Designing a nanobody against L-asparaginase

The target is an L-asparaginase from Xanthomonadales, possibly just one domain of it.

Target sequence: MNATRQAIAKAMDDSAAAWTAGDLDGFMRLYEDAPTTRYINAHGMVTGYAAIRAAYAPRFSAATGKPMGKLRLELIDVQQLGPQHAFVIGRYHLAQPDGSEATGITTLLFHAHDGQWHIVVDHTS

Starting nanobody: QVQLVESGGGLVQAGGSLRLSCAASGSISSFVMLGWYRQAPGKQRELVAAIFVEGDIEYADSVKGRFTLSRDNAKNTVYLQMNSLKPEDTAVYYCNVIISTQYWGQGTQVTVSS

Folding the sequences together gives this model.
């Protein structure tokens, strides 16, 4: 286990805890605050930190009536591509109070900034 | 689905230059990472230079200022210009592309003699 894997795991755990706590800003801290940051899913692509935050914001609104659920991010593989880039495969697990669970694969490109790792590309299925 | 063909390696004297090319047979427009790794005998494969989808370019510290990564999107080709070559640059150089999976070329030998 190297320092990069440990740092990425902690960043992912902190973001998952923030989701569970309903903390949008804490959840979003995992994403690189840049206009080039990308989020991709089955419905399309969102480009830019601000746009990604806006896409998540309704889910964090109390007006939905839906609880956040307990999010856990499982780290399957970490491949450091260079001193400042790592390619990560993970699985999200979202457990709801009613006992249901959503899960999927997430493929992430991380970039190191000031010793902290942030997502620059998120492809979640 | 993507095939990578390296060229431009060979024998060169220290202080000389080489230009490596990597031609891709399939589309790399949706790349996550494009670049070059190298492996000297008895050593682990190491990053030399790469461009990432957000536009950032990384170089190994040992090659900064001497090597330049570039690409030609029309030719679907990645280049590595290697100047001021040193004997410690001797290695097999591999083109590497990540899209959804990682693709490698077969490698091209670079030998730098004193």
């Amino acid at each position: 286990m190297n320092a990069t894997r440990q740092a990425i795991a902690k960043a992912m755990d902190d973001s998952a805890a923030a989701w569970t706590a309903g903390d949008l800003d804490g959840f979003m801290r995992l994403y690189e605050d840049a206009p080039t940051t990308r989020y991709i899913n089955a419905h399309g692509m969102v480009t830019g930190y601000a746009a990604i935050r806006a896409a998540y914001a309704p889910r964090f609104s109390a007006a939905t009536g839906k609880p956040m659920g307990k999010l856990r991010l499982e780290l399957i593989d970490v491949q450091q591509l260079g001193p400042q880039h790592a390619f990560v495969i993970g699985r999200y697990h979202l457990a709801q109070p009613d006992g249901s669970e959503a899960t999927g694969i997430t493929t992430l490109l991380f970039h190191a900034h000031d010793g902290q790792w942030h997502i620059v590309v998120d492809h979640t299925s | 689905q993507v095939q990578l063909v390296e060229s431009g390696g060979g024998l060169v004297q220290a202080g000389g230059s080489l230009r490596l090319s990597c031609a891709a047979s399939g589309s790399i427009s949706s790349f996550v990472m494009l670049g070059w790794y190298r492996q000297a005998p008895g050593k682990q494969r190491e990053l030399v230079a790469a461009i990432f989808v957000e536009g950032d370019i990384e170089y190994a510290d040992s090659v900064k200022g001497r090597f330049t990564l570039s690409r030609d999107n029309a030719k679907n080709t990645v280049y590595l210009q290697m100047n001021s070559l040193k004997p410690e640059d001797t290695a097999v150089y591999y083109c590497n592309v990540i899209i959804s999976t990682q693709y490698w070329g077969q490698g091209t030998q670079v030998t730098v003699s004193s």

The target's site lies mostly on strands, which present hydrophobic Leu81, Phe87, Leu109, Val120 and Val121 alongside Arg38, Gln79, Gly82, His85 and His111. Loops add Thr36, Pro83 and Gln84.

Numbering runs sequentially along each chain, without antibody conventions. All structures and binding effects here come from computation, not measurement. Every swap is made in the binder, on the best design so far, called the reference.

1. Problem: What happens when Val53 changes to Ser and Glu54 to Gln in CDR2? Solution: The design ranks far higher and becomes the reference. Ser53, like Val, only grazes the target, while Gln54 keeps Glu's hydrogen bond to target His85 and its packing on Val120. In CDR1, the backbones of binder Ser30 and Phe31 gain hydrogen bonds to target Arg38. A smaller residue at 53 may let that loop settle closer, but neither swap can be credited alone.

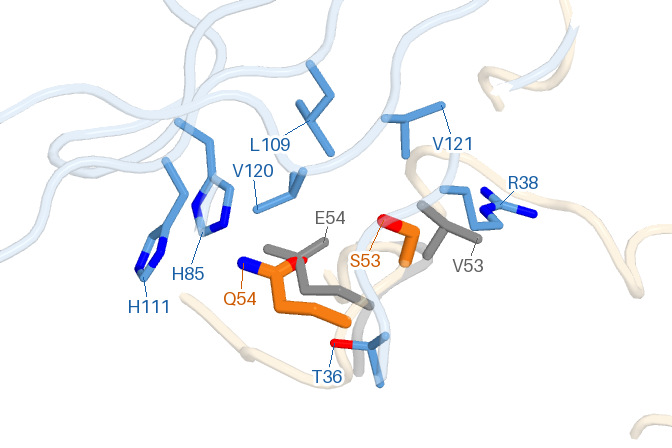
Glu54 to Gln and Val53 to Ser near target Arg38, His85 and Val120, with old side chains gray, new ones orange and target residues blue. Throughout, dashed lines are the polar contacts of just the one model drawn; a bond that most other predictions lack is treated as absent in the text.

2. Problem: How do Ser53 to Asn, Gln54 to Leu and, in CDR3, Ile98 to Leu fare? Solution: They come out far behind in the prediction. No reliable pose emerges, so explanations rest on the old contacts. Leu54 cannot supply Gln's hydrogen bond to target His85, though the other swaps may contribute.

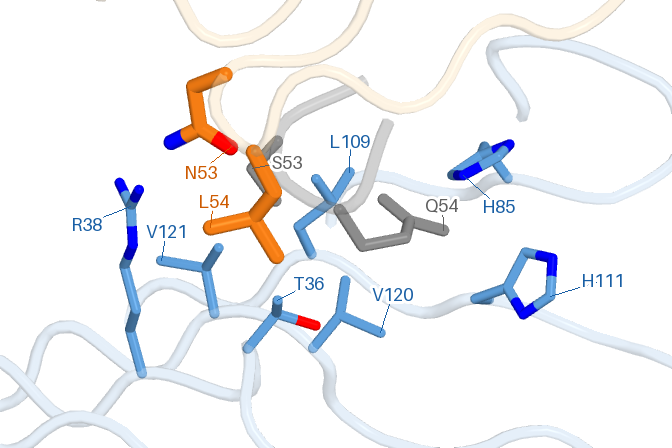
Gln54 to Leu and Ser53 to Asn near target Arg38, His85 and Val120.

3. Problem: Are Val32 to Ile, Glu58 to Asp and Ile98 to Val as mild as they sound? Solution: Together they rank far worse, leaving the binding geometry uncertain. In the reference, binder Glu58 hydrogen bonds to the target's His85 side chain and the backbone of Gln84 and His85. The shorter Asp may not reach. The other swaps resize side chains resting on target Leu109, Leu81 and Phe87.

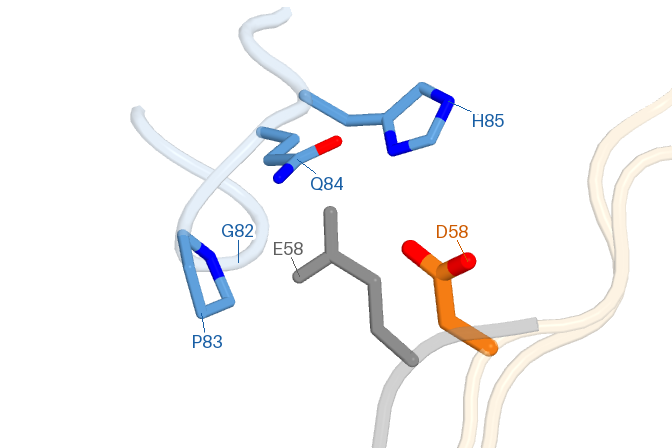
Glu58 to Asp beside target Gly82, Pro83, Gln84 and His85.

4. Problem: What follows from Phe31 to Leu with Ser53 to Gly? Solution: The pair underperforms in silico. The backbone of Gly53 gains a hydrogen bond to target Arg38, but binder positions 30 and 31 lose theirs, apparently a poor exchange.

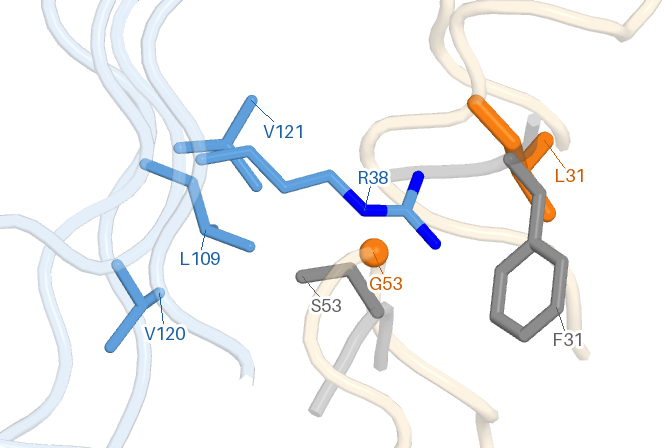
Ser53 to Gly and Phe31 to Leu near target Arg38, Leu109 and Val121.

5. Problem: What does Asp56 to Ile do in CDR2? Solution: It is expected to enhance affinity, and the reference now carries it. Asp packed on target His85 and hydrogen bonded to His111, whereas Ile packs on both. Covering these rings with a nonpolar side chain may be worth more than a bond that requires stripping water from a carboxylate.

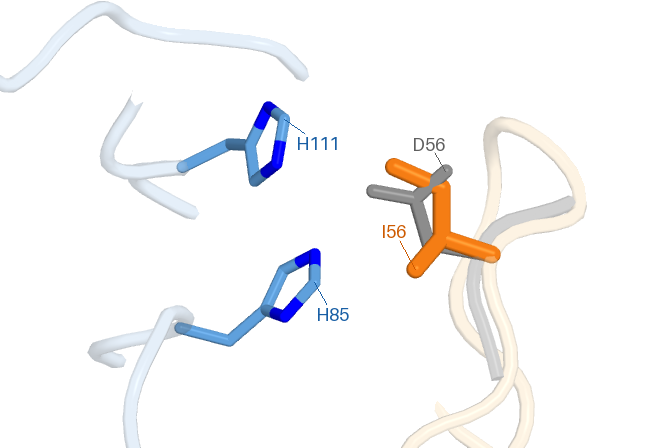
Asp56 to Ile beside target His85 and His111.

6. Problem: Where do Ser30 to Pro, Ile56 to Val and Ser100 to Asn leave the design? Solution: It comes out ahead in the prediction, and all three swaps are carried forward. Pro30 loses the backbone bond to target Arg38, Val56 packs only on His85, and Asn100 has no lasting contact. However, binder Val32 gains packing on target Phe87, and binder Gln54 a hydrogen bond to target His111. Proline may stiffen CDR1 and Val may leave room for Gln54, but their effects cannot be separated.

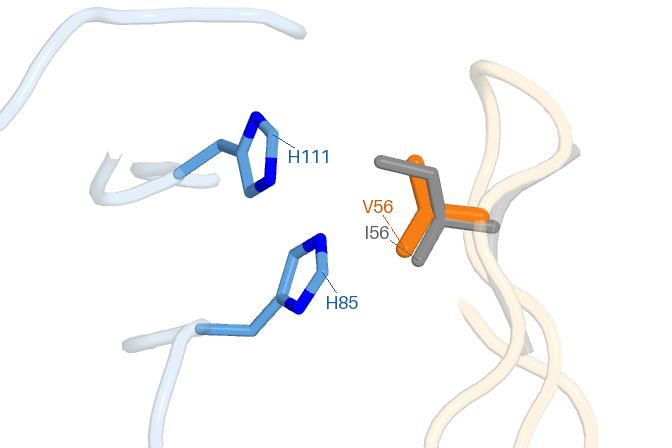
Ile56 to Val beside target His85 and His111.

7. Problem: What comes of Phe52 to Gly, Gln54 to Tyr and Ile98 to Asn? Solution: This design ranks far lower, with no dependable placement on the target. Binder Phe52 covered target Leu81, His85 and Leu109, and binder Ile98 lay on Leu81 and Phe87. Removing the ring and making position 98 polar probably dismantles the hydrophobic center of the interface.

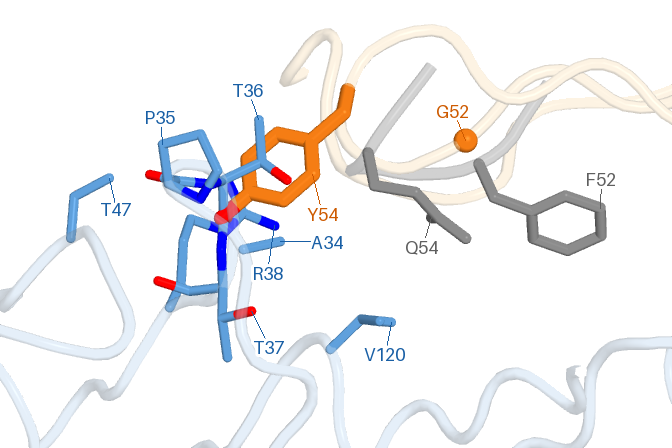
Gln54 to Tyr and Phe52 to Gly, overlaid on the earlier design's pose, with target Thr36, Arg38 and Val120.

8. Problem: How does the binder respond to Gln54 to Tyr, Val56 to Ile and Gln102 to Glu? Solution: Predicted affinity falls sharply. Tyr54 keeps the bond to target His85 and packs more widely, reaching Leu109 and Val121, while Glu102 bonds to target Gln79. Yet Tyr54 misses His111, Ile56 loses steady contact, and binder Phe31, Val32 and Glu58 give up interactions with target Arg38, Leu109 and the His85 backbone, respectively. The bulky ring may be displacing its neighbors.

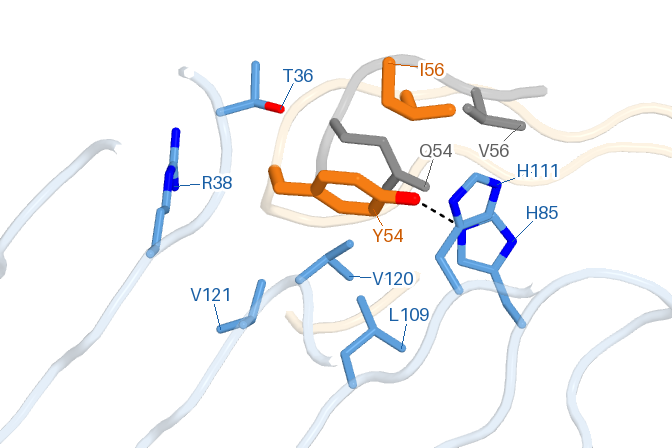
Gln54 to Tyr and Val56 to Ile near target His85, Leu109, His111 and Val121.

9. Problem: What is the effect of Phe52 to Met, Asn100 to Gln and Gln102 to His? Solution: The design underperforms badly in silico, and its pose is unresolved. Binder positions 100 and 102 had little contact to lose, so suspicion falls on 52. Flexible Met may not replace a flat ring against target Leu81, His85 and Leu109.

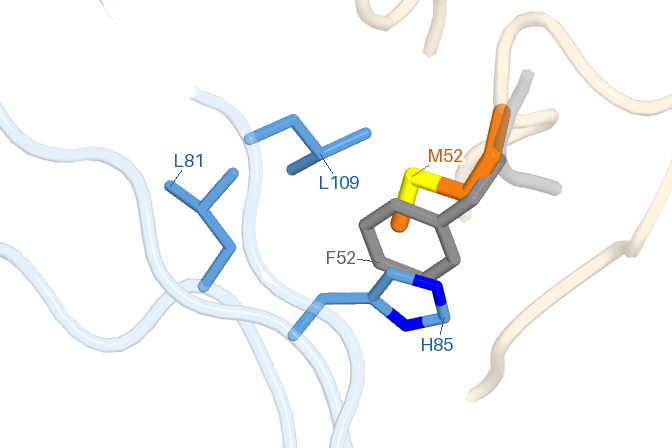
Phe52 to Met beside target Leu81, His85 and Leu109.

10. Problem: Suppose Gln54 changes to Tyr, Val56 to Leu and Glu58 to Ser? Solution: The result ranks far worse and yields no trustworthy complex. All three original residues touched target His85. Ser is probably too short for Glu's hydrogen bonds, and the larger replacements may crowd the histidine.

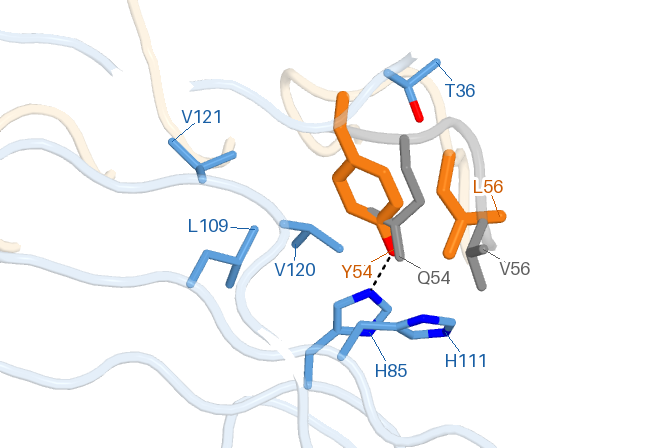
Gln54 to Tyr and Val56 to Leu near target His85, His111 and Val120.

11. Problem: What does Ser53 to Gly do by itself? Solution: It is expected to reduce affinity greatly. Gly53 again bonds to target Arg38 through its backbone, and binder Pro30 gains packing on target Ile40. Meanwhile, binder Phe31 loses its bond to Arg38, and binder Glu58 its bond to the target's His85 backbone. Ser53 makes little contact, so its value may lie in shaping CDR2.

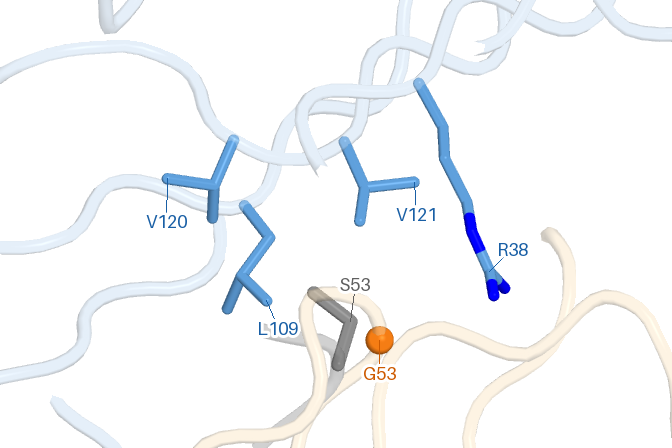
Ser53 to Gly near target Arg38, Leu109, Val120 and Val121.

12. Problem: And Pro30 to Gly, alone in CDR1? Solution: This design ranks lower. Gly forms a backbone hydrogen bond to target Arg38, which Pro merely brushed, so contacts do not explain the result. A more flexible loop may cost more to order on binding.

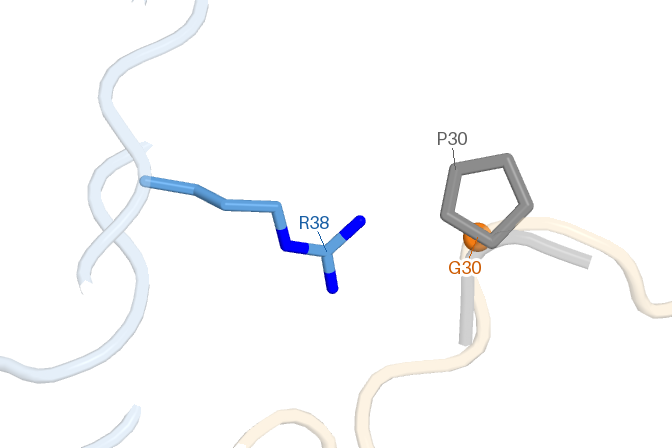
Pro30 to Gly beside target Arg38.

13. Problem: How do Gln54 to Glu, Val56 to Ile and Glu58 to Phe compare with the reference? Solution: They fall far behind in the prediction, without a credible pose. Phe58 cannot reproduce Glu's hydrogen bonds to target Gln84 and His85, and Glu54 puts a charge back near target Val120. Either could be responsible.

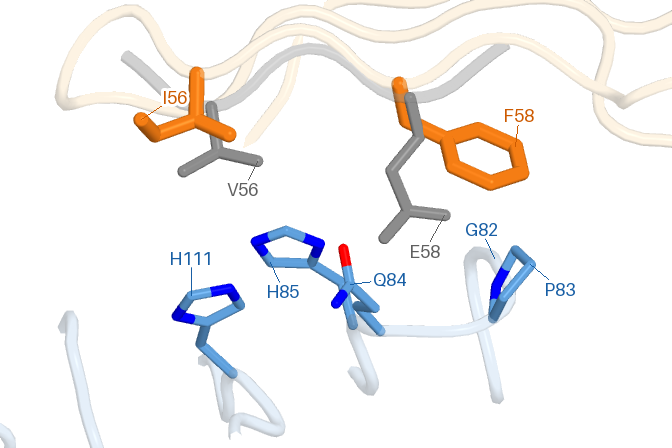
Glu58 to Phe and Val56 to Ile, overlaid on the earlier design's pose, near target Gln84, His85 and His111.

14. Problem: What results from Phe31 to Tyr, Ser53 to Asp and Ile98 to Leu? Solution: The combination ranks worse. Asp53 forms a salt bridge with target Arg38 and packs on Val121, while Leu98 retains Ile's packing on Leu81 and Phe87. But Tyr31 loses the backbone bond to Arg38, and binder Gln54 and Glu58 lose bonds to target His111 and the His85 backbone. The salt bridge seems not to repay these losses.

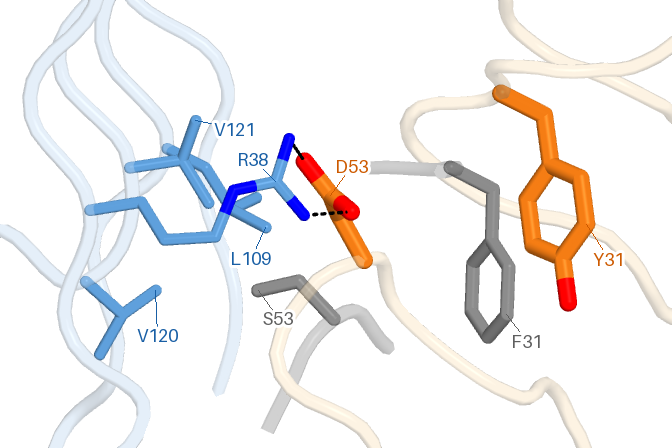
Ser53 to Asp and Phe31 to Tyr near target Arg38 and Val121.

15. Problem: What happens with only Glu58 to Ala? Solution: The design ranks far lower, and no convincing pose remains. A methyl group cannot replace Glu's hydrogen bonds to target Gln84 and His85, and offers less packing against Gly82. This isolated swap suggests that Glu58 anchors the binder.

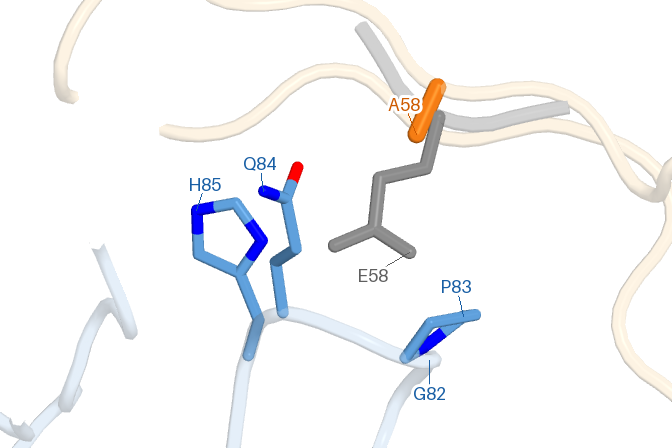
Glu58 to Ala, overlaid on the earlier design's pose, beside target Gly82, Gln84 and His85.

16. Problem: Where do Phe52 to Leu, Ser53 to Ala and Asn100 to Gly lead? Solution: They underperform by a wide margin in silico, leaving the binder's placement in doubt. Leu is hydrophobic but may not span target Leu81, His85 and Leu109 as Phe does. Losing the Ser53 hydroxyl could also matter.

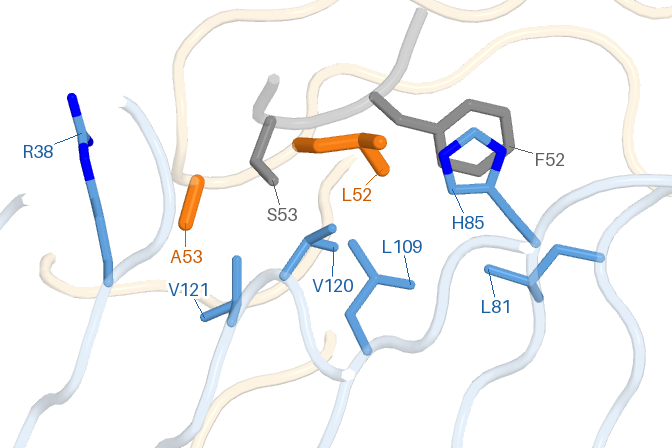
Phe52 to Leu and Ser53 to Ala near target Arg38, Leu81, His85 and Leu109.

17. Problem: What about Gln54 to Glu, Val56 to Ile and Glu58 to Leu? Solution: A large drop in affinity is predicted, with no settled pose. Leu58 approaches Glu in size but cannot accept hydrogen bonds from target Gln84 and His85. Bulk alone appears insufficient, although the accompanying swaps cloud that reading.

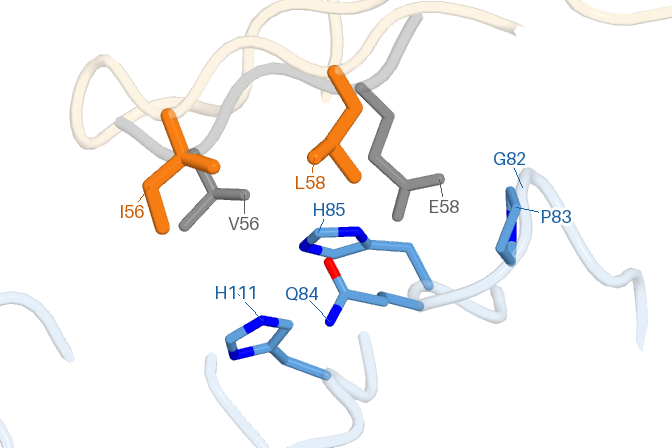
Glu58 to Leu and Val56 to Ile, overlaid on the earlier design's pose, near target Gln84, His85 and His111.

18. Problem: How does Phe31 to Leu fare with Val56 to Gly? Solution: The pair ranks far worse. Leu31 loses the backbone bond to target Arg38, and Gly56 no longer packs on His85. Binder Gln54 also lets go of target His111 and Val120, suggesting that Val56 helps support it.

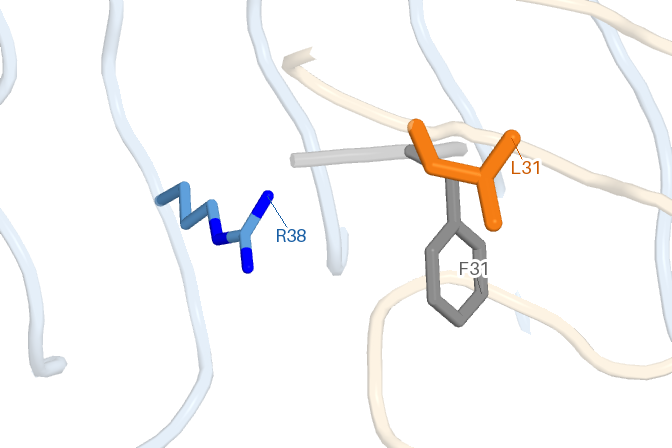
Phe31 to Leu beside target Arg38.

19. Problem: What do Ser29 to Ala and Asn100 to Val bring? Solution: The design comes out far behind in the prediction. Position 29 has no steady contact before or after, Val100 just skims target Phe87 and His123, and binder Val32 loses its packing on Phe87. These small changes do not readily explain so large a fall.

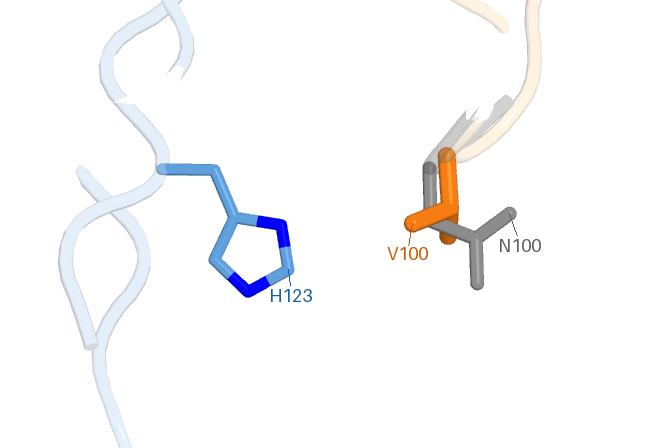
Asn100 to Val beside target His123.

The best overall is design 6, which ranks far above the start and has a confidently predicted interface. It carries Ser30 to Pro, Val53 to Ser, Glu54 to Gln, Asp56 to Val and Ser100 to Asn.

Final nanobody: QVQLVESGGGLVQAGGSLRLSCAASGSISPFVMLGWYRQAPGKQRELVAAIFSQGVIEYADSVKGRFTLSRDNAKNTVYLQMNSLKPEDTAVYYCNVIINTQYWGQGTQVTVSS

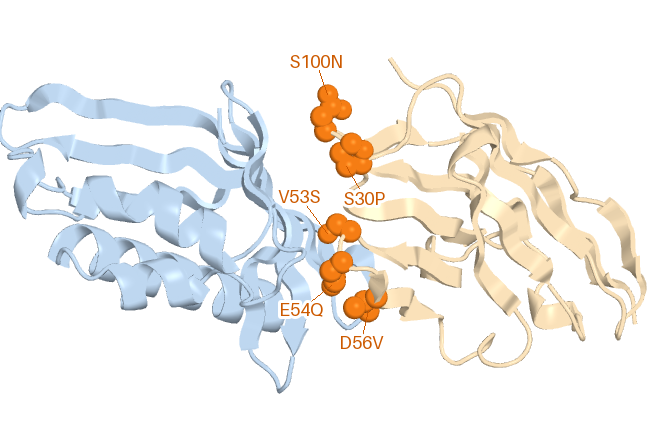
The final complex, with the target pale blue, the binder pale orange and side chains that differ from the start as orange spheres.

What does this target want? The predictions favor a hydrophobic center, with binder Phe52's ring and the aliphatic Val32 and Ile98 covering target Leu81, Phe87 and Leu109. Around it they favor well-placed hydrogen bonds: the binder's long, acidic Glu58 to target Gln84 and His85, its neutral Gln54 to His85 and His111, its Phe31 backbone to Arg38, and its framework Tyr37 to the Leu81 backbone. Binder position 56 suits a branched nonpolar residue, Val or Ile, while Ser53 and Pro30 probably help through loop shape.

The predictions disfavor glycine at binder positions 30 and 53 and replacement of Glu58. Designs that replace Phe31 or Phe52, or put Tyr at 54, also rank lower, though always alongside other swaps. Above all, they warn against gaining a new contact at the expense of established ones around target Arg38 and His85.